Designing a minibinder against a DUF4262 protein

The surface this binder covers is built around an exposed beta strand, with a phenylalanine projecting from it and helices and charged loops on either side. It belongs to the target, a DUF4262 domain-containing protein from Gammaproteobacteria.

Target sequence: MSDVMGKVEDDIKKHGWHVLSVFSKDAPSFSYSIGFTETLDHPEIIMSGLDTSLMHSLINDIGQLIRNGQRFTNNQLSEEVIKGYPVKFSKISELNKEEYLRAAVSIYSIEKFDALQCIWPDKEGKFQEESNTAQEVLS

The starting minibinder, 72 residues long: DATPEEAVEAFFKYAEDNGIDVTVVPLAQNEDDGTFYVFAYNEDDPDEGIRKFAVIPDDDEPDGFRIIEINR

Structure prediction before any mutation:
Amino acid sequence: MSDVMGKVEDDIKKHGWHVLSVFSKDAPSFSYSIGFTETLDHPEIIMSGLDTSLMHSLINDIGQLIRNGQRFTNNQLSEEVIKGYPVKFSKISELNKEEYLRAAVSIYSIEKFDALQCIWPDKEGKFQEESNTAQEVLS
Amino acid sequence: DATPEEAVEAFFKYAEDNGIDVTVVPLAQNEDDGTFYVFAYNEDDPDEGIRKFAVIPDDDEPDGFRIIEINR
């Protein structure tokens, strides 16, 4: 059955959230949290375009920061996710929640959670609309 | 140890070889046995539903993985 969904639900119960990775033939891979809403009262977080091991690690780090009292909001810059390296949080549109965070929509219903993308800058410090990066932006 | 990227590469080849028309692969790994679970779909036809597979590391296979569809 659903060892995939069972694994997700078990991780939420045992660890507070699950980090799901999604691969695509024609677009950058992405990873997102499932359970920040339920456990931390915080929007879910999605990242795109980095190595999946790294994205998984960073999303877990974000979860720990939130558990320890951090809150992230739309348009916020932060150097605490990657020390000394800014990332930017951007709210995900309702359309892109349904298109990209499908497992979270299945578990919570689309109206029960919000999501933020954690956007990393290119090597010159620019965020996507100002530079060439390998990440999709889902505003 | 097998990586998620290796499992996905094997899965996309399996899908091509078997005429399975999917382009997006959400993937989770069972930490206890290393099995990768995918629920794959075609992004251009999301209403077709999701097909679920176990992608199991297996040294006896030429590609290093045994792939089984779950509850089709």

Nothing here is measured in the lab; both the structures and the effects on binding are computational predictions.

At the start, the binder's first strand pairs with the target's backbone at Ser21, Phe23 and Lys25. Its first helix lies over target Phe23, and its second strand reaches target Val4, Leu20 and Arg102. Each mutant is made from, and compared with, the parent sequence, meaning the best design so far. Residues belong to the binder unless marked as the target's.

Problem: Tyr41, on the second strand, rests against target Arg102. What happens with leucine in place of Tyr41?

Solution: Computed binding goes down, and the mutant has no reliable position on the target. An aromatic ring may offer arginine a flat face that leucine cannot. Tyr41 stays.

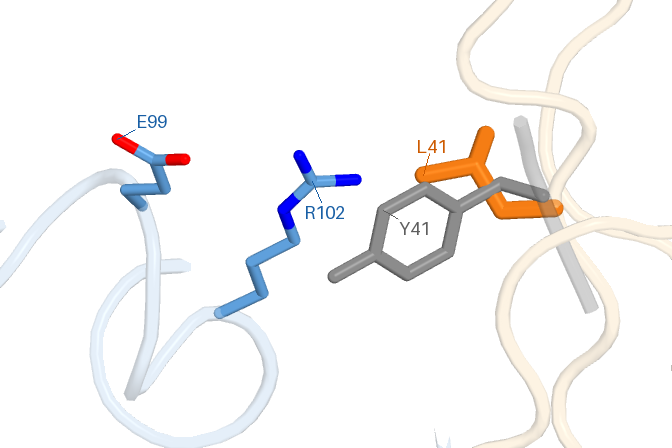
Leucine in place of Tyr41 near target Glu99 and Arg102, with the old side chain gray, the new one orange and target residues blue. Each close-up shows one of several predicted models, with close polar atoms joined by dashes; only those that persist from model to model count as bonds in the text.

Problem: In the first helix, Glu5 and Val8 both touch target Phe23, and Glu5 also hydrogen bonds to target Thr52 and lies near target Asp51. What if arginine in place of Glu5 and alanine in place of Val8 accompany leucine in place of Tyr41?

Solution: Again computed binding goes down, with the placement uncertain, and the trio is dropped. The leucine is harmful alone, so this says little about the helix swaps.

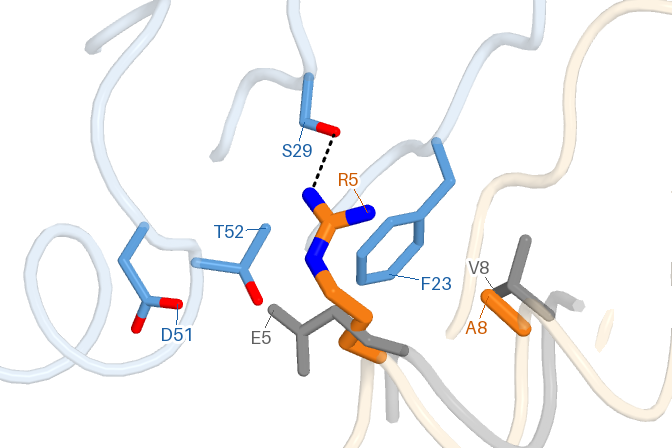
Arginine in place of Glu5 and alanine in place of Val8, with target Phe23, Asp51 and Thr52.

Problem: Ile70, in a loop, leans on target Met1. Does leucine in place of Ile70 matter?

Solution: Computed binding is about the same, so isoleucine remains. Leucine makes no lasting contact, which suggests that the touch on the target's first residue is worth little.

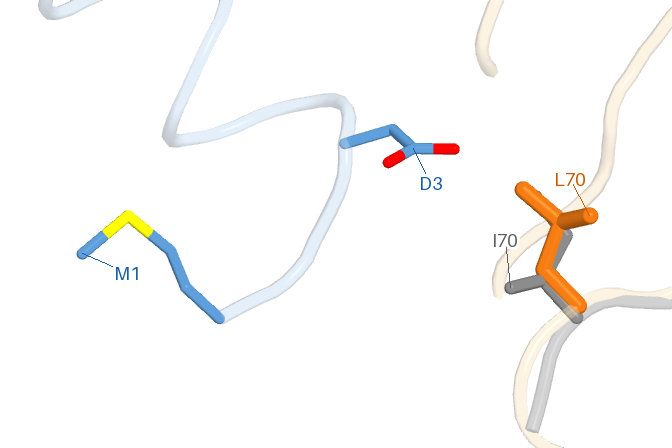
Leucine in place of Ile70, with target Met1 and Asp3.

Problem: Leu27, on the first strand, shares a backbone hydrogen bond with target Ser21 and presses against target Phe23. How does tyrosine in place of Leu27 fare?

Solution: Computed binding goes down sharply, and the swap is discarded. No dependable complex emerges, but the larger ring plausibly crowds the spot where the strands pair.

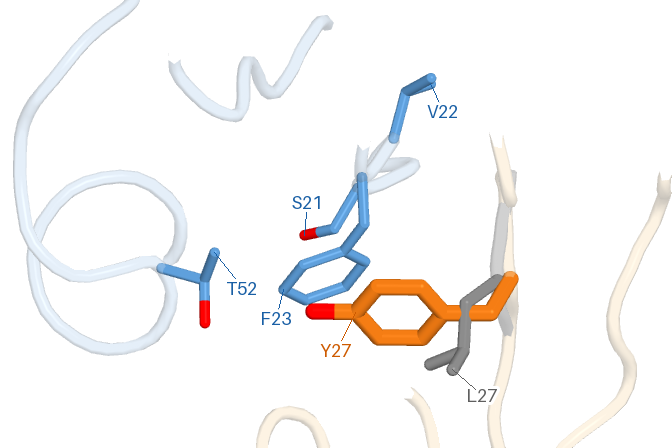
Tyrosine in place of Leu27, overlaid on the parent's pose beside target Ser21 and Phe23.

Problem: Thr23, on the same strand, bonds through its backbone to target Lys25. What does tyrosine in place of Thr23 do?

Solution: It sends computed binding far down and leaves the docking unresolved. Threonine's branched side chain favors strand geometry and may support the pairing, though the contacts do not settle the cause. Thr23 is retained.

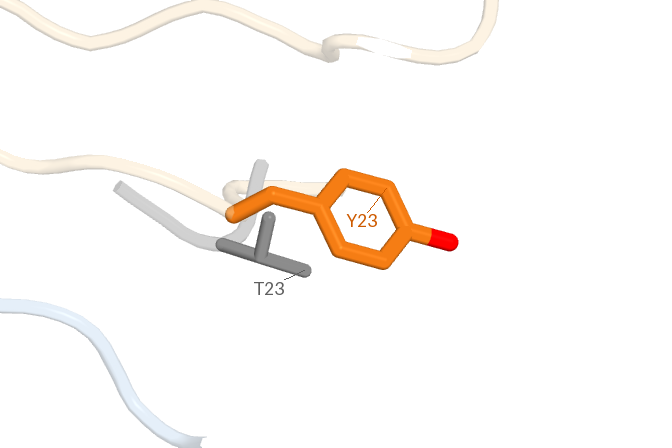
Tyrosine in place of Thr23, with no target residue close enough to draw.

Problem: Ala28, also on the first strand, grazes target His18 and Leu20. What about serine in place of Ala28?

Solution: Computed binding holds level. Serine brushes the same two residues, its hydroxyl apparently adding nothing, and the parent sequence stands.

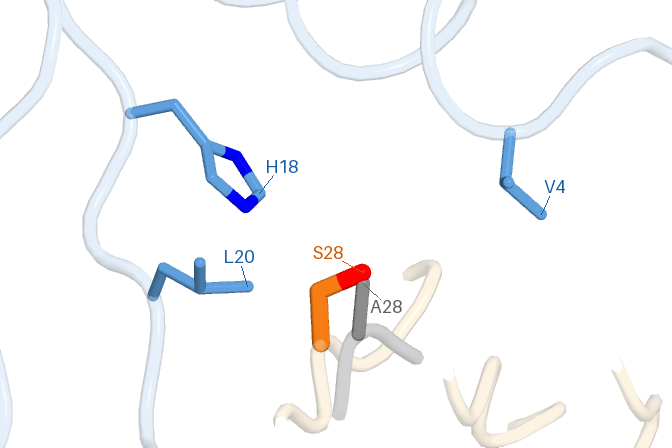
Serine in place of Ala28, with target Val4, His18 and Leu20.

Problem: Leu27 meets target Ser21 and Phe23, while Tyr37 on the second strand covers target Val4. What follows from histidine in place of Leu27 and glutamate in place of Tyr37?

Solution: Computed binding goes down a long way, and neither swap survives. The mutant cannot be placed with confidence. Both swaps put polar groups against greasy target side chains, a likely cost that cannot be divided between them.

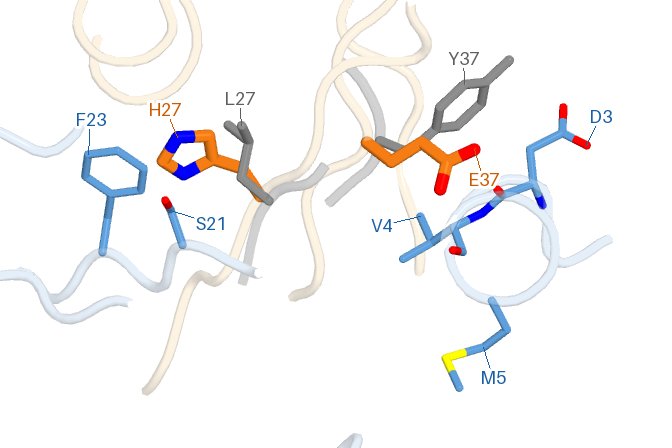
Histidine in place of Leu27 and glutamate in place of Tyr37, laid onto the parent's pose with target Val4, Ser21 and Phe23.

Problem: Pro4 in the first helix touches target Phe23, Val24 on the first strand skims target Val22, Phe23 and Ser24, and Glu31 in a loop has no stable partner. What comes of alanine in place of Pro4, lysine in place of Val24 and phenylalanine in place of Glu31?

Solution: Computed binding goes up, and this mutant becomes the parent sequence. Ala4 still touches target Phe23, Lys24 lies against target Val22, Ser24 and Phe30, and Phe31 finds no steady contact. Thr23 trades its bond with target Lys25 for one with target Ser24, and Glu43 no longer sits near the like charge of target Asp26. Lysine's long hydrocarbon stem may cover more surface than valine, but no swap is tested alone.

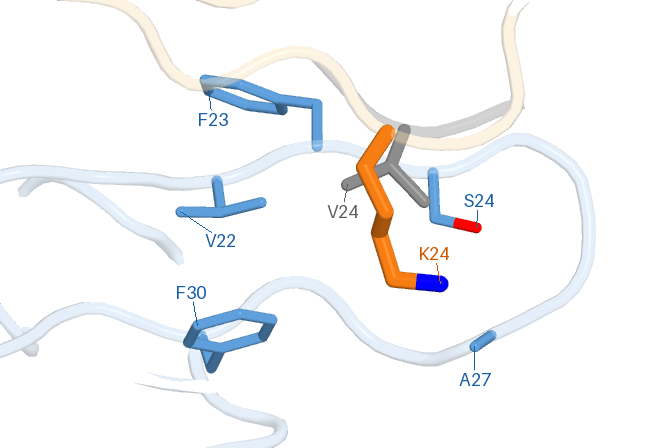
Lysine in place of Val24, with target Val22, Ser24 and Phe30.

Problem: Ile70 now has no regular contact with the target. What does leucine in place of Ile70 do in this setting?

Solution: There is no real change in computed binding, and Ile70 stays. Leucine only just reaches target Val4, consistent with a position at the fringe of the interface.

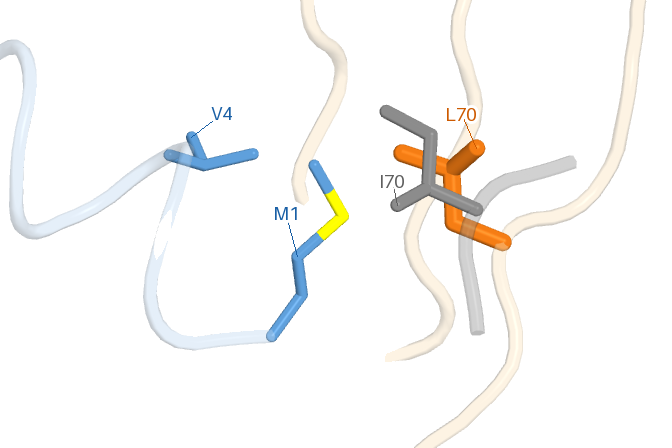
Leucine in place of Ile70, with target Met1 and Val4.

Problem: Leu27 still pairs with target Ser21 and sits against target Phe23. How about lysine in place of Leu27?

Solution: Computed binding goes down steeply, with no trustworthy bound structure, so leucine is kept. Taken with tyrosine and histidine, this suggests that the site prefers a nonpolar side chain of leucine's size and shape.

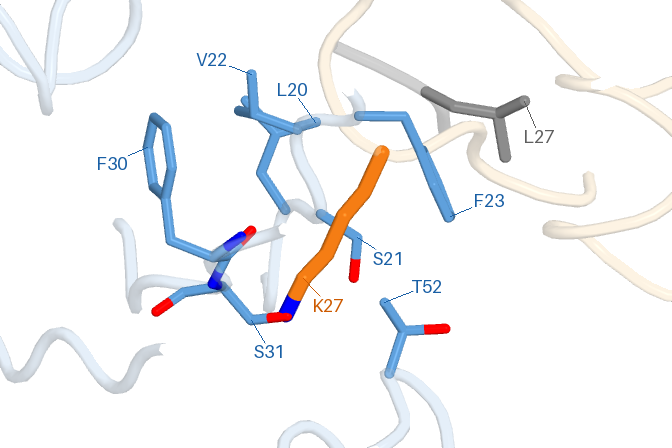
Lysine in place of Leu27, superimposed on the parent's pose near target Ser21, Val22 and Phe23.

Problem: Lys24 covers target Val22, Ser24 and Phe30, Tyr41 meets target Arg102, and Ile70 lacks a steady partner. What is the effect of histidine in place of Lys24, phenylalanine in place of Tyr41 and arginine in place of Ile70?

Solution: Computed binding goes far down, and all three are rejected. The binding geometry is uncertain. Losing lysine's reach or tyrosine's hydroxyl could matter, as could the new arginine.

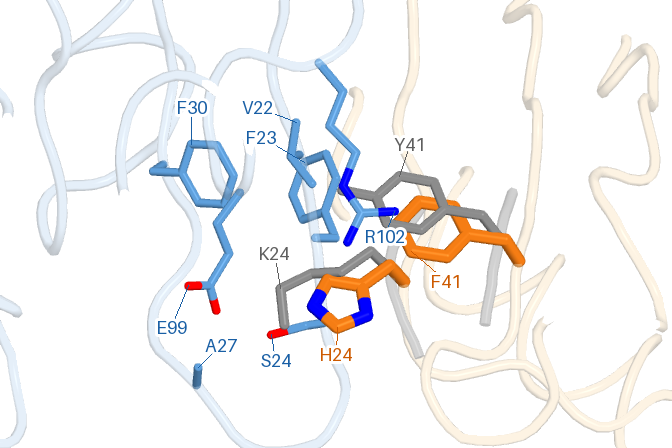
Histidine in place of Lys24 and phenylalanine in place of Tyr41, with target Val22, Phe30 and Arg102.

Problem: Asn30, at the end of the first strand, makes no consistent target contact. Does aspartate in place of Asn30 change anything?

Solution: Up goes computed binding, and Asp30 joins the parent sequence. It lightly touches target Lys7, while Glu5 loses contact with target Phe23. Since aspartate and asparagine are nearly the same shape, attraction to the positive lysine is the likely reason.

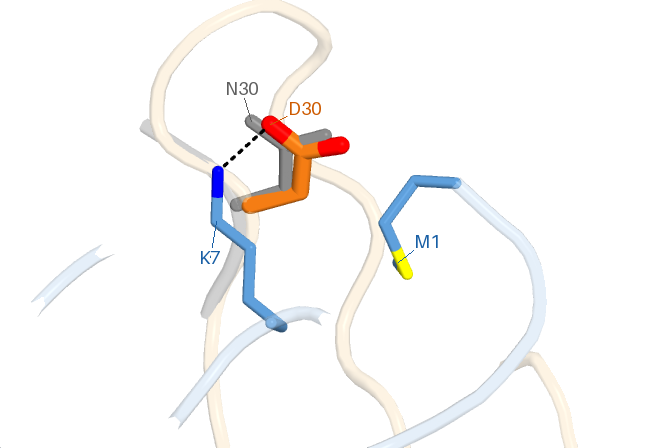
Aspartate in place of Asn30, with target Met1 and Lys7.

Problem: Val8 faces target Phe23 from the first helix. What happens with isoleucine in place of Val8?

Solution: Computed binding goes down heavily, and the swap is dropped. Ile8 still touches the ring, but Phe12 loses its contact with target Ser24. One extra carbon may be enough to prop the helix away from the target.

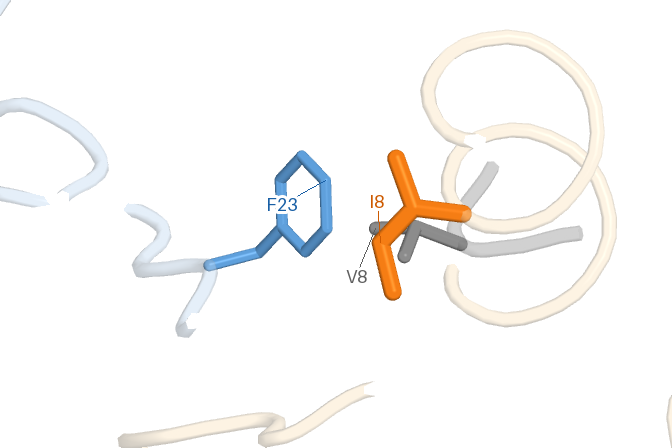
Isoleucine in place of Val8, beside target Phe23.

Problem: At the same contact with target Phe23, what does glycine in place of Val8 do?

Solution: Computed binding goes down, though less severely, and valine stays. Gly8 hardly reaches the ring. Thr23 switches its bond back to target Lys25, Glu5 bonds to the backbone of target Thr52, and Tyr37 meets target Lys7. Those gains probably cannot repay the lost packing and glycine's tendency to loosen helices.

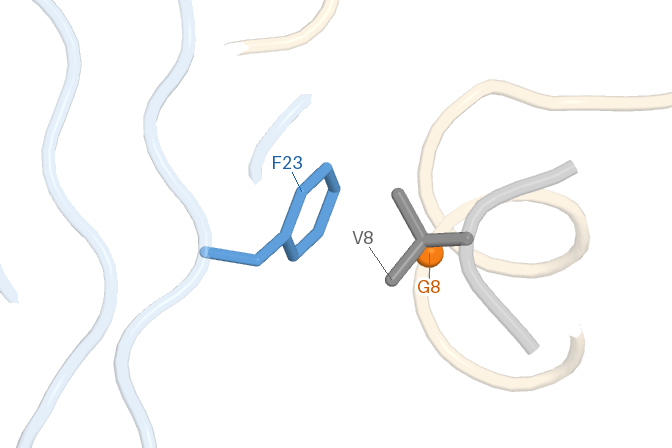
Glycine in place of Val8, beside target Phe23.

Problem: Asp30 and Phe31 both brush target Lys7, and Glu43, in a loop, lies near the like charge of target Glu99. What results from phenylalanine in place of Asp30, tryptophan in place of Phe31 and arginine in place of Glu43?

Solution: Computed binding goes down by a wide margin, and the parent sequence is unchanged. Without a credible pose the cause is unclear, although giving up the helpful aspartate is one candidate.

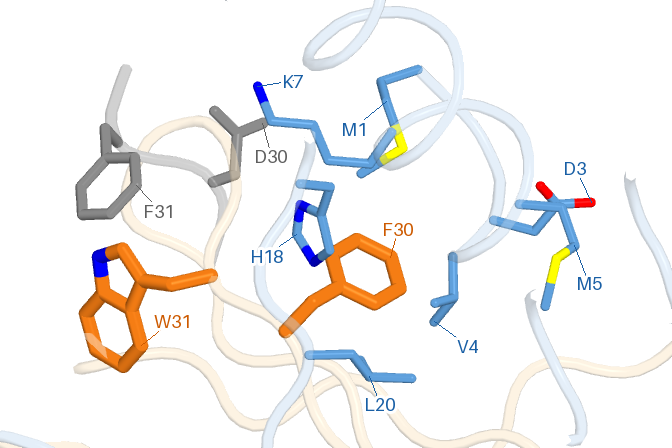
Phenylalanine in place of Asp30 and tryptophan in place of Phe31, overlaid on the parent's pose with target Val4, Lys7 and His18.

Problem: Glu5 hydrogen bonds to target Thr52 and sits near target Asp51, while Phe39 on the second strand covers target Val4, Met5 and Leu20. What do arginine in place of Glu5 and asparagine in place of Phe39 bring?

Solution: Computed binding goes up greatly, and both swaps are carried forward. Arg5 grazes target Asp51, and Asn39 touches only target Val4. Ala28 settles against target Val4 and Lys7, Thr23 shifts its bond from target Ser24 to target Lys25, and Val25 stops packing against target Phe23. Arginine presumably relieves a repulsion between two acids, and the smaller asparagine may let the sheet sit closer, but their shares are unknown. Arg5's earlier appearance came with Leu41, which could have masked a benefit.

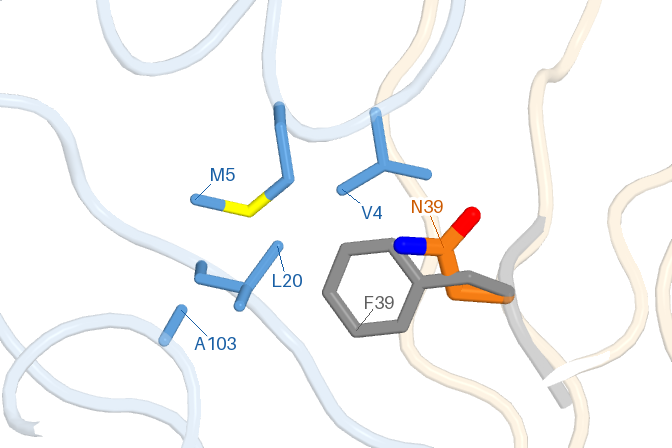
Asparagine in place of Phe39, with target Val4, Met5 and Leu20.

Problem: Val8 continues to rest on target Phe23. How does alanine in place of Val8 fare by itself?

Solution: Computed binding goes up, and Ala8 enters the parent sequence. It keeps the contact with target Phe23, and Phe12 now reaches that ring too. Although isoleucine and glycine were tried in an earlier parent, one reading fits all three: a methyl group is enough to touch the ring, yet small enough to let the helix approach.

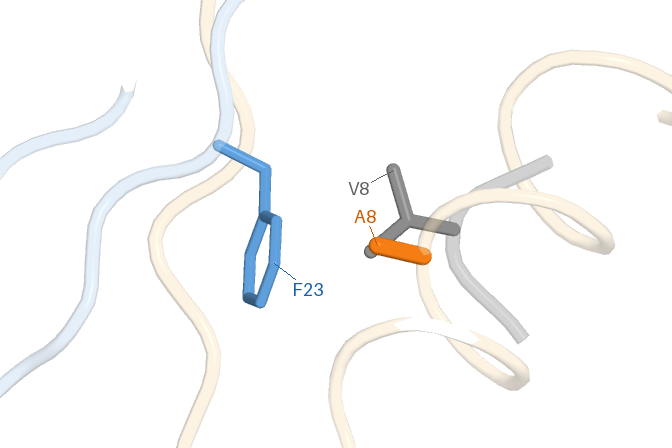
Alanine in place of Val8, beside target Phe23.

Problem: Pro26, on the first strand, lies against target Leu20 and Val22. What about glutamate in place of Pro26?

Solution: Computed binding scarcely moves, so proline remains. Glu26 keeps target Leu20 and forms a salt bridge with target Arg102, but gives up target Val22. Phe31 gains target His56 and Lys52 gains target Asp3, while Lys24 loses target Phe30 and Tyr37 loses target Lys7. The gains and losses seem to cancel.

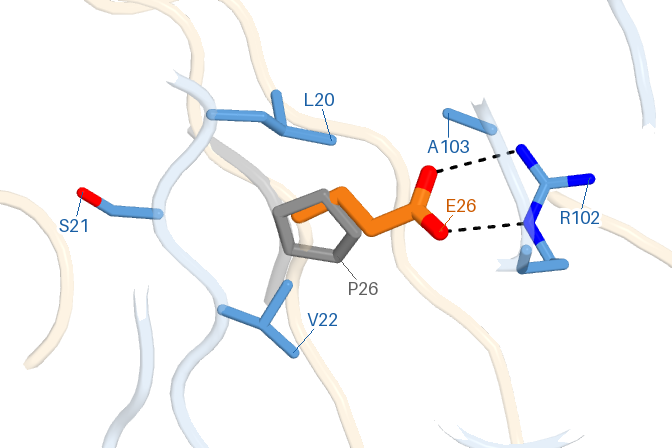
Glutamate in place of Pro26, with target Leu20, Val22 and Arg102.

Problem: Pro26 touches target Leu20 and Val22, whereas the loop residues Asp33 and Ile50 have no steady target partners. What if glutamate in place of Pro26 comes with serine in place of Asp33 and alanine in place of Ile50?

Solution: Once more computed binding is essentially unchanged, and the swaps are not kept. Glu26 makes the same contacts as before, and neither Ser33 nor Ala50 engages the target. Arg5 hydrogen bonds to target Ser29 and Tyr41 to target Arg102, Phe31 meets target His56, and Lys24 again loses target Phe30. The added polar bonds may earn little because they compete with water.

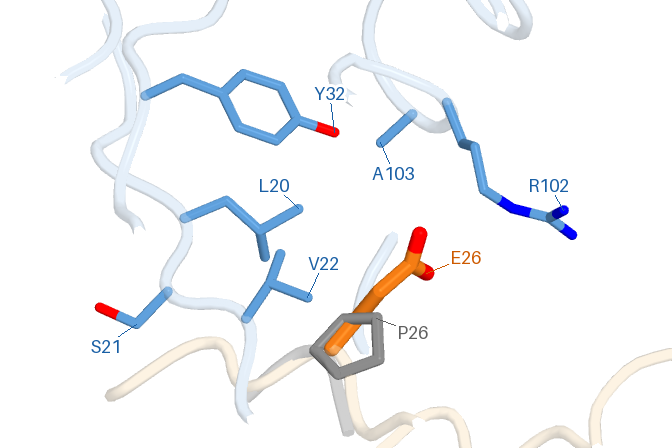
Glutamate in place of Pro26 in the triple mutant, with target Leu20, Val22, Tyr32 and Arg102.

The best design overall is the parent sequence that gained Ala8, with computed binding far above the start. Its changed residues are Ala4, Arg5, Ala8, Lys24, Asp30, Phe31 and Asn39, and its interface is predicted with confidence.

Final sequence: DATAREAAEAFFKYAEDNGIDVTKVPLAQDFDDGTFYVNAYNEDDPDEGIRKFAVIPDDDEPDGFRIIEINR

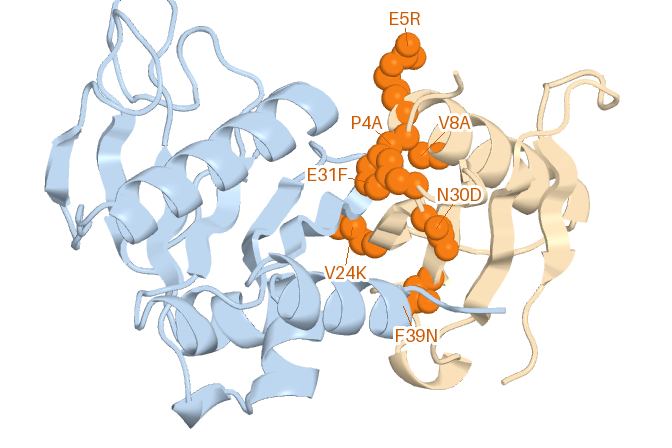
The whole final complex, with the target pale blue, the binder pale orange and side chains that differ from the start as orange spheres.

What does this target want from a binder? The predictions favor a paired strand, with Thr23, Val25 and Leu27 bonding to the backbone of target Lys25, Phe23 and Ser21. Around target Phe23 they favor a close nonpolar fit: leucine at 27, phenylalanine at 12, and small alanines at 4 and 8. Along the strand, a long lysine at 24 covers target Val22 and Phe30, and proline at 26 covers target Leu20 and Val22.

At the edges, the predictions favor an acid at 30, which in the final complex forms a salt bridge with target Lys7, as Lys52 does with target Asp3. Tyrosines at 37 and 41 cover target Val4 and Arg102 respectively, and arginine at 5 together with asparagine at 39 gives the largest computed gain. The swaps to avoid are aromatic or charged residues at 27, tyrosine at 23, leucine at 41, and isoleucine or glycine at 8. Conservative swaps at 28 and 70, and even a new salt bridge from 26, make little predicted difference.